The binder covers a surface made largely of loops, with short helical stretches alongside, where hydrophobic side chains lie among charged ones. This surface belongs to L-dopachrome isomerase from Marasmiineae, and the sequence shown may be a single domain of the protein. The binder is a helical minibinder of 69 residues. All structures and outcomes here are computed predictions of binding, and none has been measured.

Target sequence: MPIIELTTNVKAPDAKAFTTALSQKSAEILGMTKYVTVTYKYDESMIFGGTYDPAFTMNVLTVLGIPTEKNAGFSQGFFEFFEKELGVPNDRGYIVFNDPGADRLGYKGTTFNIILASMPSRD

Starting binder: GEEDKKEILALAKEGKEINEKYIDSPNGVIFDVIYQALDNAAFLALKNGKGLDKVKKAAKLLRNFADSQ

The two are predicted to dock like this:
């Protein structure tokens, strides 16, 4: 279920090809499942450190307890990918790793904490 | 202890196999969320030398959900 929100001043030539590649790469980096959602926003007006040179910001949202000591490895993987695919230097982006908790993630018209709590027990 | 580490690894392996079995099912995203909780709990427990109870709880939830399918 990871949710990836990327904003950059670099225009991808094929946005759907790029989001497909980022979704696959994110699953590899995070050690995760196929259920990675990616949104890509091109914002030509993004300023970073006072210039309009290539840059990005990204939000990585997951639930149920990403250990924070893993974030450095995740960051390395994402910055390597963006340098290769977008030409962004590794000092021109920020990544925010968020865990909103299962009670703050809506799905099927309810929240994940309610879905998980409603599961039946068997003898 | 080493018995705890062995149990954590076994529970994580079982959970991975359950997730692989059900990941393409209609409830695949729910299996994935539970498995993510299990995998993260196992990582922390192996690193910290404590927290087997959280690993067991996540593994039991995943197993019970699989049995309800």
């Amino acid at each position: 279920m990871p949710i990836i929100e990327l904003t950059t001043n670099v225009k991808a030539p094929d946005a759907k090809a790029f989001t497909t590649a980022l979704s696959q790469k994110s699953a590899e980096i995070l050690g995760m499942t196929k259920y990675v959602t990616v949104t890509y926003k091109y914002d030509e007006s993004m300023i970073f450190g006072g210039t309009y040179d290539p840059a990005f910001t990204m939000n990585v949202l997951t639930v149920l307890g990403i250990p924070t000591e893993k974030n450095a490895g995740f960051s390395q993987g994402f910055f390597e990918f963006f340098e290769k695919e977008l030409g962004v230097p590794n000092d021109r982006g920020y990544i925010v790793f968020n865990d909103p908790g299962a009670d703050r993630l809506g799905y099927k018209g309810t929240t994940f904490n309610i879905i998980l709590a409603s599961m039946p027990s068997r003898d | 202890g080493e018995e705890d580490k062995k149990e954590i690894l076994a529970l994580a392996k079982e959970g991975k196999e359950i997730n692989e079995k059900y990941i393409d099912s209609p409830n695949g995203v729910i299996f994935d969320v539970i498995y993510q909780a299990l995998d993260n709990a196992a990582f922390l427990a192996l690193k910290n030398g404590k927290g087997l109870d959280k690993v067991k709880k996540a593994a039991k939830l995943l197993r019970n959900f699989a049995d309800s399918q």

Each design is made from, and compared with, the best design so far, called the parent.

The first design has isoleucine in place of Glu7, a residue of the binder's first helix that makes no steady contact with the target. The change is predicted to be tolerated, with no gain, and is not kept. Isoleucine also finds no partner, which probably explains the level result, although binder Asp32 loses its hydrogen bond to target Thr33.

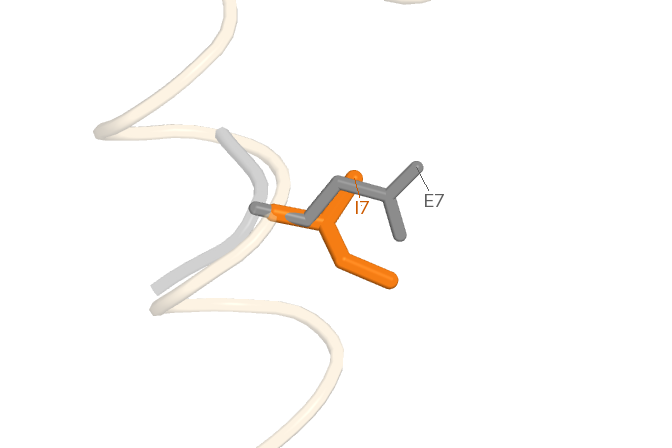
Isoleucine (orange) in place of Glu7 (gray), with no target residue (blue in the close-ups) near enough to be drawn. Throughout, dashed lines are the polar contacts of just the one model drawn; only those that persist from model to model count as bonds in the text.

Asparagine in place of Gln36 shortens a second-helix side chain that rests against target Met32. This design scores above the parent and replaces it. Asn36 still touches Met32, so the contacts do not explain the gain, though a shorter amide may fit the space with less flexibility to lose.

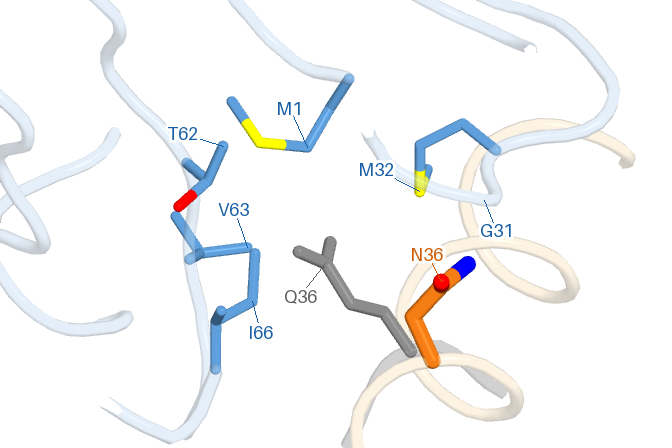
Asparagine in place of Gln36, among target residues including Met1, Met32 and Val63.

One turn further along, binder Asn40 lies against the target loop of Gly65, Ile66 and Pro67. Phenylalanine in its place is predicted to destabilize the complex. The ring touches Ile66, Pro67 and Lys70 of the target but not Gly65. A compact amide, able to pair with exposed backbone, probably suits this loop better.

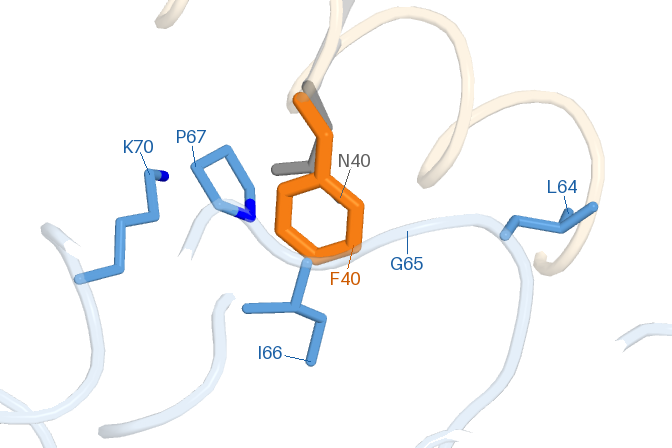
Phenylalanine in place of Asn40, beside target Leu64 to Pro67 and Lys70.

Glutamate in place of Ala37 alters a second-helix position that only grazes target Leu64. The predicted effect is negative. Glutamate makes no more of that contact than alanine does, so it may bring a charge near a hydrophobic side chain without a compensating bond.

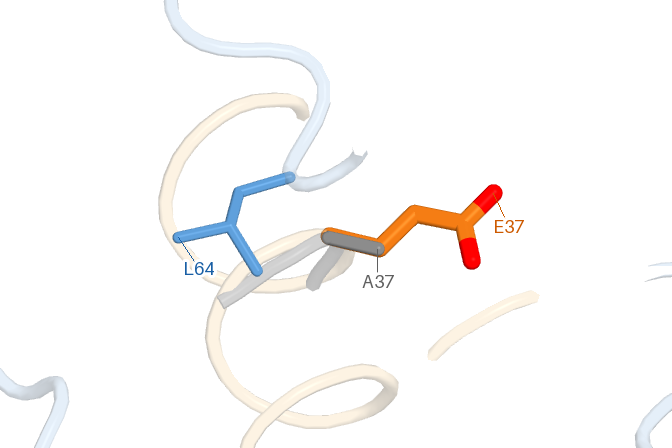
Glutamate in place of Ala37, near target Leu64.

The next design puts tryptophan in place of Val33, which projects from the second helix toward target Met1, Leu64 and Phe112. It scores about level with the parent, and valine stays. Tryptophan hydrogen bonds to the backbone of target Val63 and touches that residue, Phe112 and Leu116. Binder Lys16 and Asp32 gain contacts, but binder Ile34 loses target Leu116, so gains and losses may cancel.

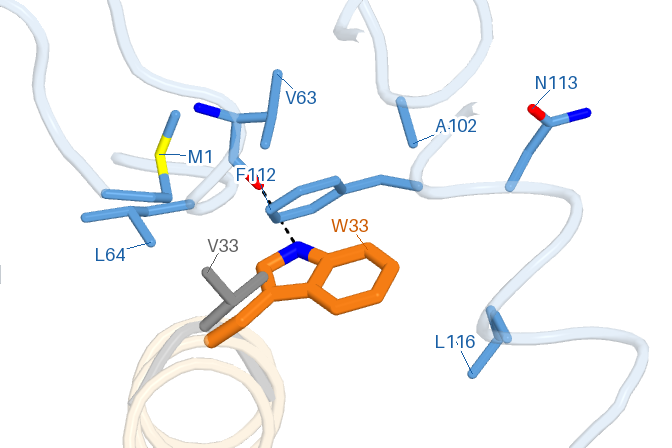
Tryptophan in place of Val33, among target residues including Val63, Leu64, Phe112 and Leu116.

Asp24, in the loop after the binder's first helix, forms a salt bridge with target Lys34. Serine in its place is predicted to be damaging. Serine still hydrogen bonds to the lysine, which suggests that the negative charge supplies something a neutral hydroxyl cannot.

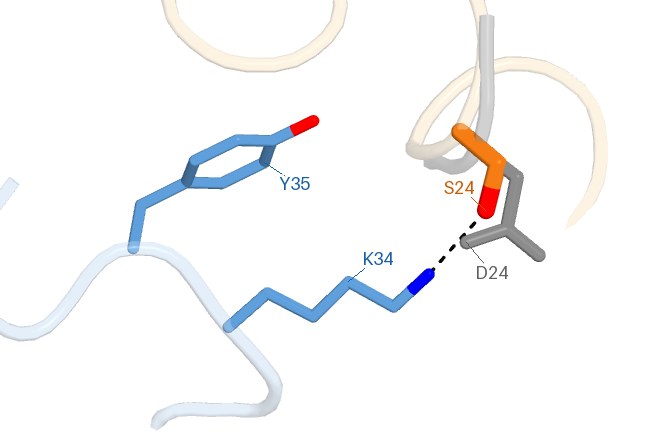
Serine in place of Asp24, with target Lys34 and Tyr35.

Serine in place of Asn40 comes together with glutamine in place of Leu61. The asparagine touches target Gly65 to Pro67, and the leucine, in the third helix, touches target Met119. The pair scores below the parent. Ser40 reaches only Pro67, Gln61 stays on Met119, and binder Lys60 loses a salt bridge with target Asp123. Thinner coverage of the loop is a plausible cause, but neither change is isolated.

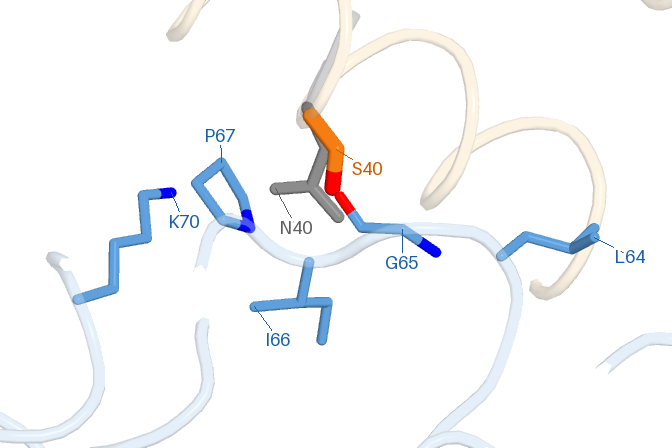
Serine in place of Asn40, beside target Leu64 to Pro67 and Lys70.

Another design has glycine in place of Ile30 and lysine in place of Leu44, toward opposite ends of the second helix, where the old residues meet target Ile115 and Pro67 respectively. The predicted effect is strongly negative. No reliable bound arrangement emerges, so new contacts cannot be described. Glycine removes a hydrophobic side chain and can loosen a helix, while lysine brings charge to a nonpolar contact; either or both could be responsible.

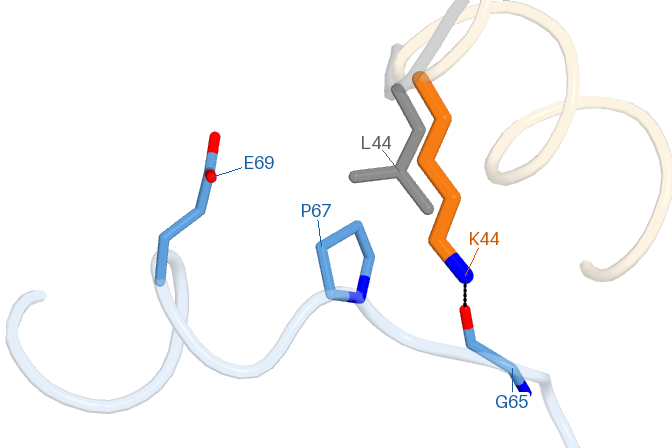
Lysine in place of Leu44, with target Gly65, Pro67 and Glu69.

Alanine in place of Val29 is paired with asparagine in place of Ile34, both in the second helix. The valine touches target Tyr35 and Tyr107, and the isoleucine target Leu116 and Met119. Together the changes are predicted to be tolerated, but they are not carried forward. Ala29 keeps only Tyr35 and Asn34 only Met119. New contacts elsewhere may compensate, including binder Asn19 with target Thr33 and binder Ile30 with target Phe112.

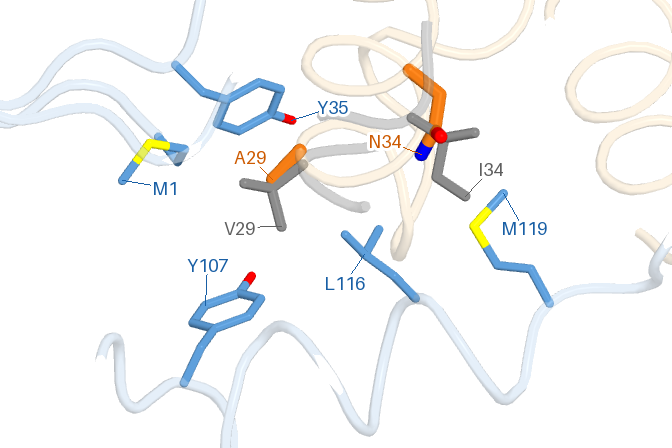
Alanine in place of Val29 and asparagine in place of Ile34, with target Met1, Tyr35, Tyr107, Leu116 and Met119.

Leucine in place of Val33 and phenylalanine in place of Leu61 enlarge two hydrophobic residues, the first facing target Met1, Leu64 and Phe112, the second target Met119. This combination is predicted to destabilize the complex. Leu33 keeps the same partners, and Phe61 adds target Leu116 and Ser121. The contacts do not account for the loss, and it cannot be assigned to either change.

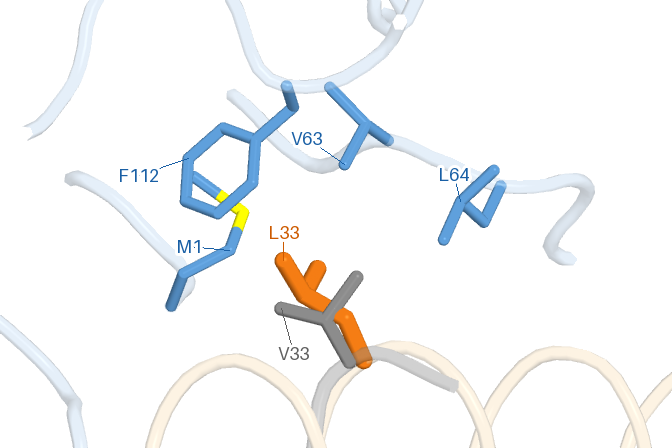
Leucine in place of Val33, with target Met1, Val63, Leu64 and Phe112.

Alanine in place of Asn40, on the target's Gly65 to Pro67 loop, is combined with leucine in place of Phe65, a third-helix residue resting on target Met119. The design scores below the parent. Leu65 retains Met119, but Ala40 only brushes the loop, and the salt bridge from binder Lys60 to target Asp123 is again lost. Although the second change may contribute, the results with phenylalanine, serine and alanine all fit a preference for asparagine's size and polarity.

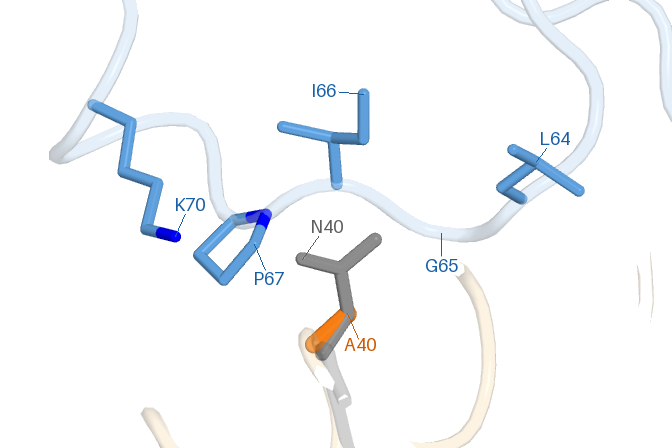
Alanine in place of Asn40, beside target Leu64 to Pro67 and Lys70.

Lysine in place of Glu20 accompanies isoleucine in place of Leu44. The glutamate, in the first helix, has no lasting target contact, while the leucine lies on target Pro67. The pair is predicted to be advantageous, and both changes pass into the parent. Lys20 also lacks a steady partner and Ile44 stays on Pro67, so the contacts leave the gain unexplained. Altered overall charge and a better fit against the proline are both possible.

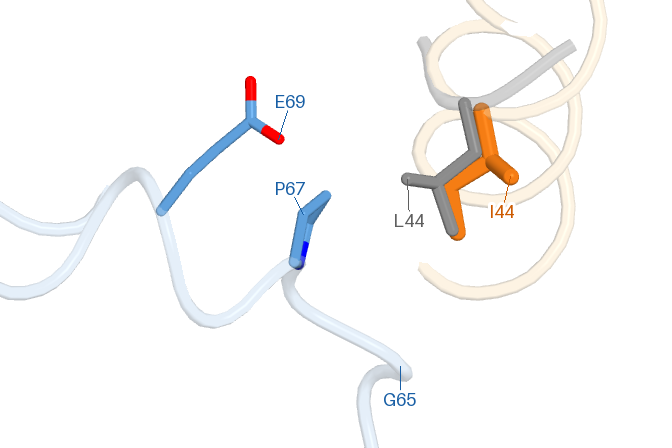
Isoleucine in place of Leu44, with target Gly65, Pro67 and Glu69.

Ile23, at the end of the binder's first helix, leans on target Lys34 and Tyr35 and makes a backbone hydrogen bond to the latter. With leucine in its place, the predicted effect is negative. Leucine preserves the interactions with Tyr35 but loses Lys34, suggesting that the position of the side-chain branch matters here.

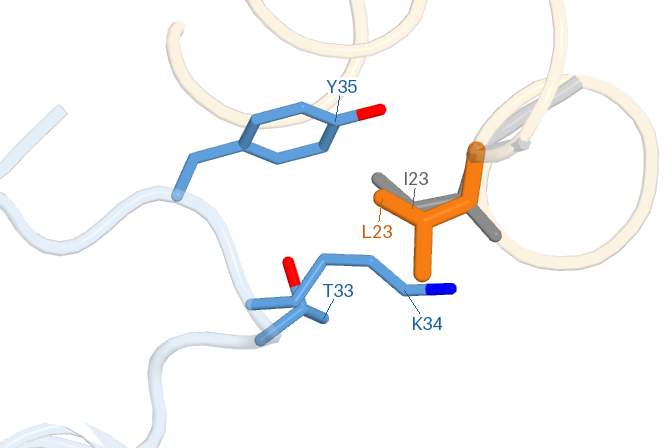
Leucine in place of Ile23, with target Thr33, Lys34 and Tyr35.

Arginine in place of Ala37 revisits the position that lightly touches target Leu64. The change is predicted to stabilize the complex greatly, and this design becomes the parent. Arginine lies against Leu64 and hydrogen bonds to the backbone of target Val63. In the third helix, binder Asn64 gains packing and a hydrogen bond with target Pro120, and binder Lys60 settles against target Asp123. Unlike glutamate, arginine can donate a hydrogen bond to a backbone carbonyl from the end of a long nonpolar stem, which may explain their opposite outcomes.

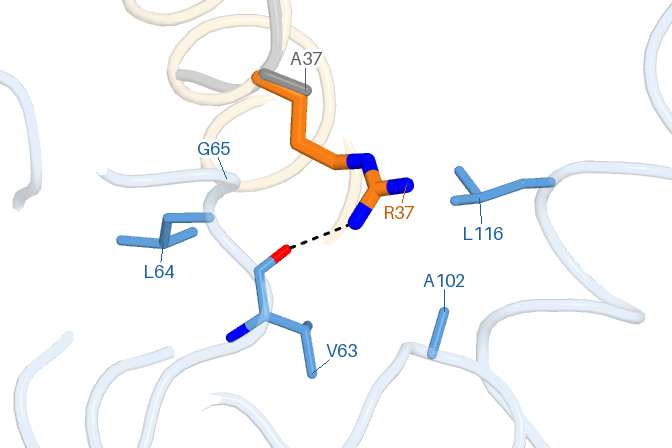
Arginine in place of Ala37, among target residues including Val63, Leu64 and Gly65.

Methionine in place of Lys60 removes a third-helix charge that lies against target Arg122 and Asp123. The predicted effect is neutral, and lysine is retained. Methionine touches only Asp123, and binder Asn64 no longer packs against target Pro120. These contacts near the end of the target chain appear to contribute little.

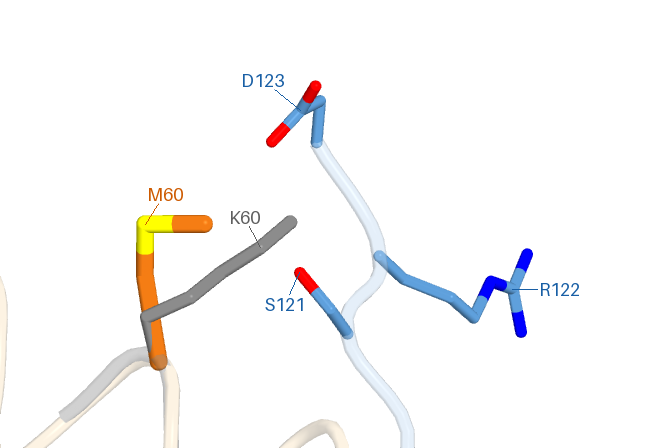
Methionine in place of Lys60, with target Ser121, Arg122 and Asp123.

The binder's own Tyr35, in the second helix, rests on target Met32. Valine in its place is predicted to be damaging. Valine makes no steady target contact, and neighboring binder Asn36 loses its contact with target Thr33. The shorter side chain probably cannot span the gap to the methionine.

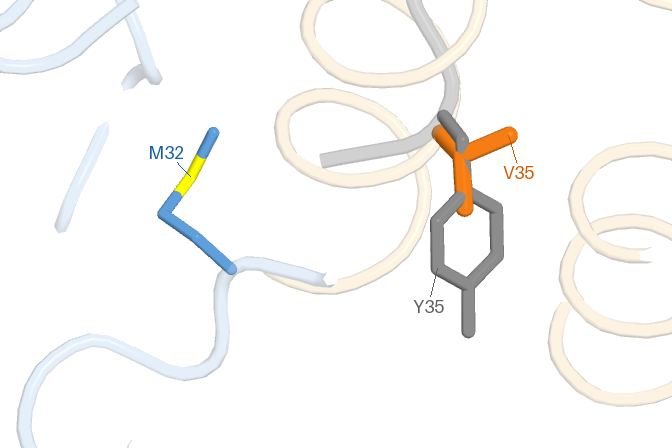
Valine in place of binder Tyr35, near target Met32.

Leucine in place of Lys47 replaces a second-helix residue that both lies against target Glu69 and forms a salt bridge with it. This design scores below the parent. Leucine keeps the packing but cannot pair with the charge, a likely reason for the loss, although contacts around target Met32 to Lys34 also shift.

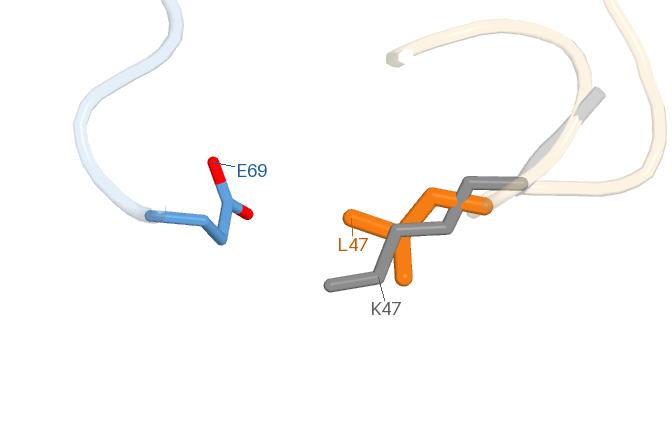
Leucine in place of Lys47, near target Glu69.

The best design overall carries lysine in place of Glu20, asparagine in place of Gln36, arginine in place of Ala37 and isoleucine in place of Leu44. It scores far above the starting binder, and its interface is predicted with confidence.

Final binder: GEEDKKEILALAKEGKEINKKYIDSPNGVIFDVIYNRLDNAAFIALKNGKGLDKVKKAAKLLRNFADSQ

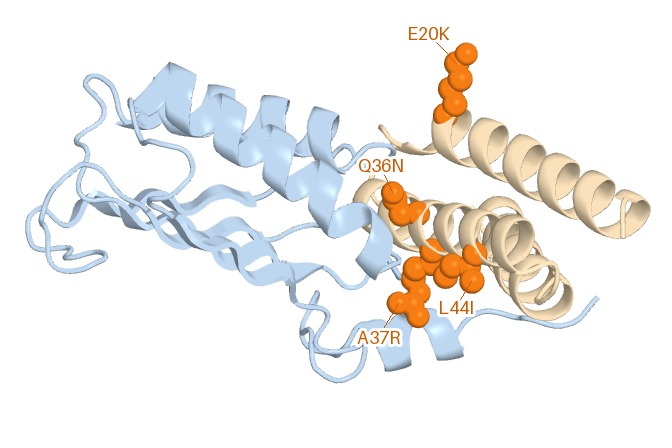
The final complex, with the target pale blue, the binder pale orange and the side chains that differ from the start as orange spheres.

The predictions favor a binder whose second helix carries most of the interface and offers hydrogen bonds to the backbone of the target's loops. Arginine at binder position 37, reaching target Val63, gives the largest predicted gain. Asparagine is favored at positions 36 and 40, which in the final complex bond to the backbone of target Met32 and Leu64 respectively. Around these, the predictions favor nonpolar packing of suitable shape: binder Ile23 on target Lys34 and Tyr35, binder Tyr35 on target Met32 and, on evidence from paired changes only, binder Ile30 on target Ile115 and binder Ile44 on target Pro67. Complementary charges are preferred at binder Asp24 and Lys47, opposite target Lys34 and Glu69.

Binder positions 7, 29, 34 and 60 accept the changes tried, and position 33 accepts tryptophan, but added bulk and extra contacts do not by themselves improve predicted binding. The predictions disfavor glutamate at position 37, replacing Asn40, leucine at 23, a short side chain at 35, removing the charge at 24 or 47 and, most of all, combining glycine at 30 with lysine at 44.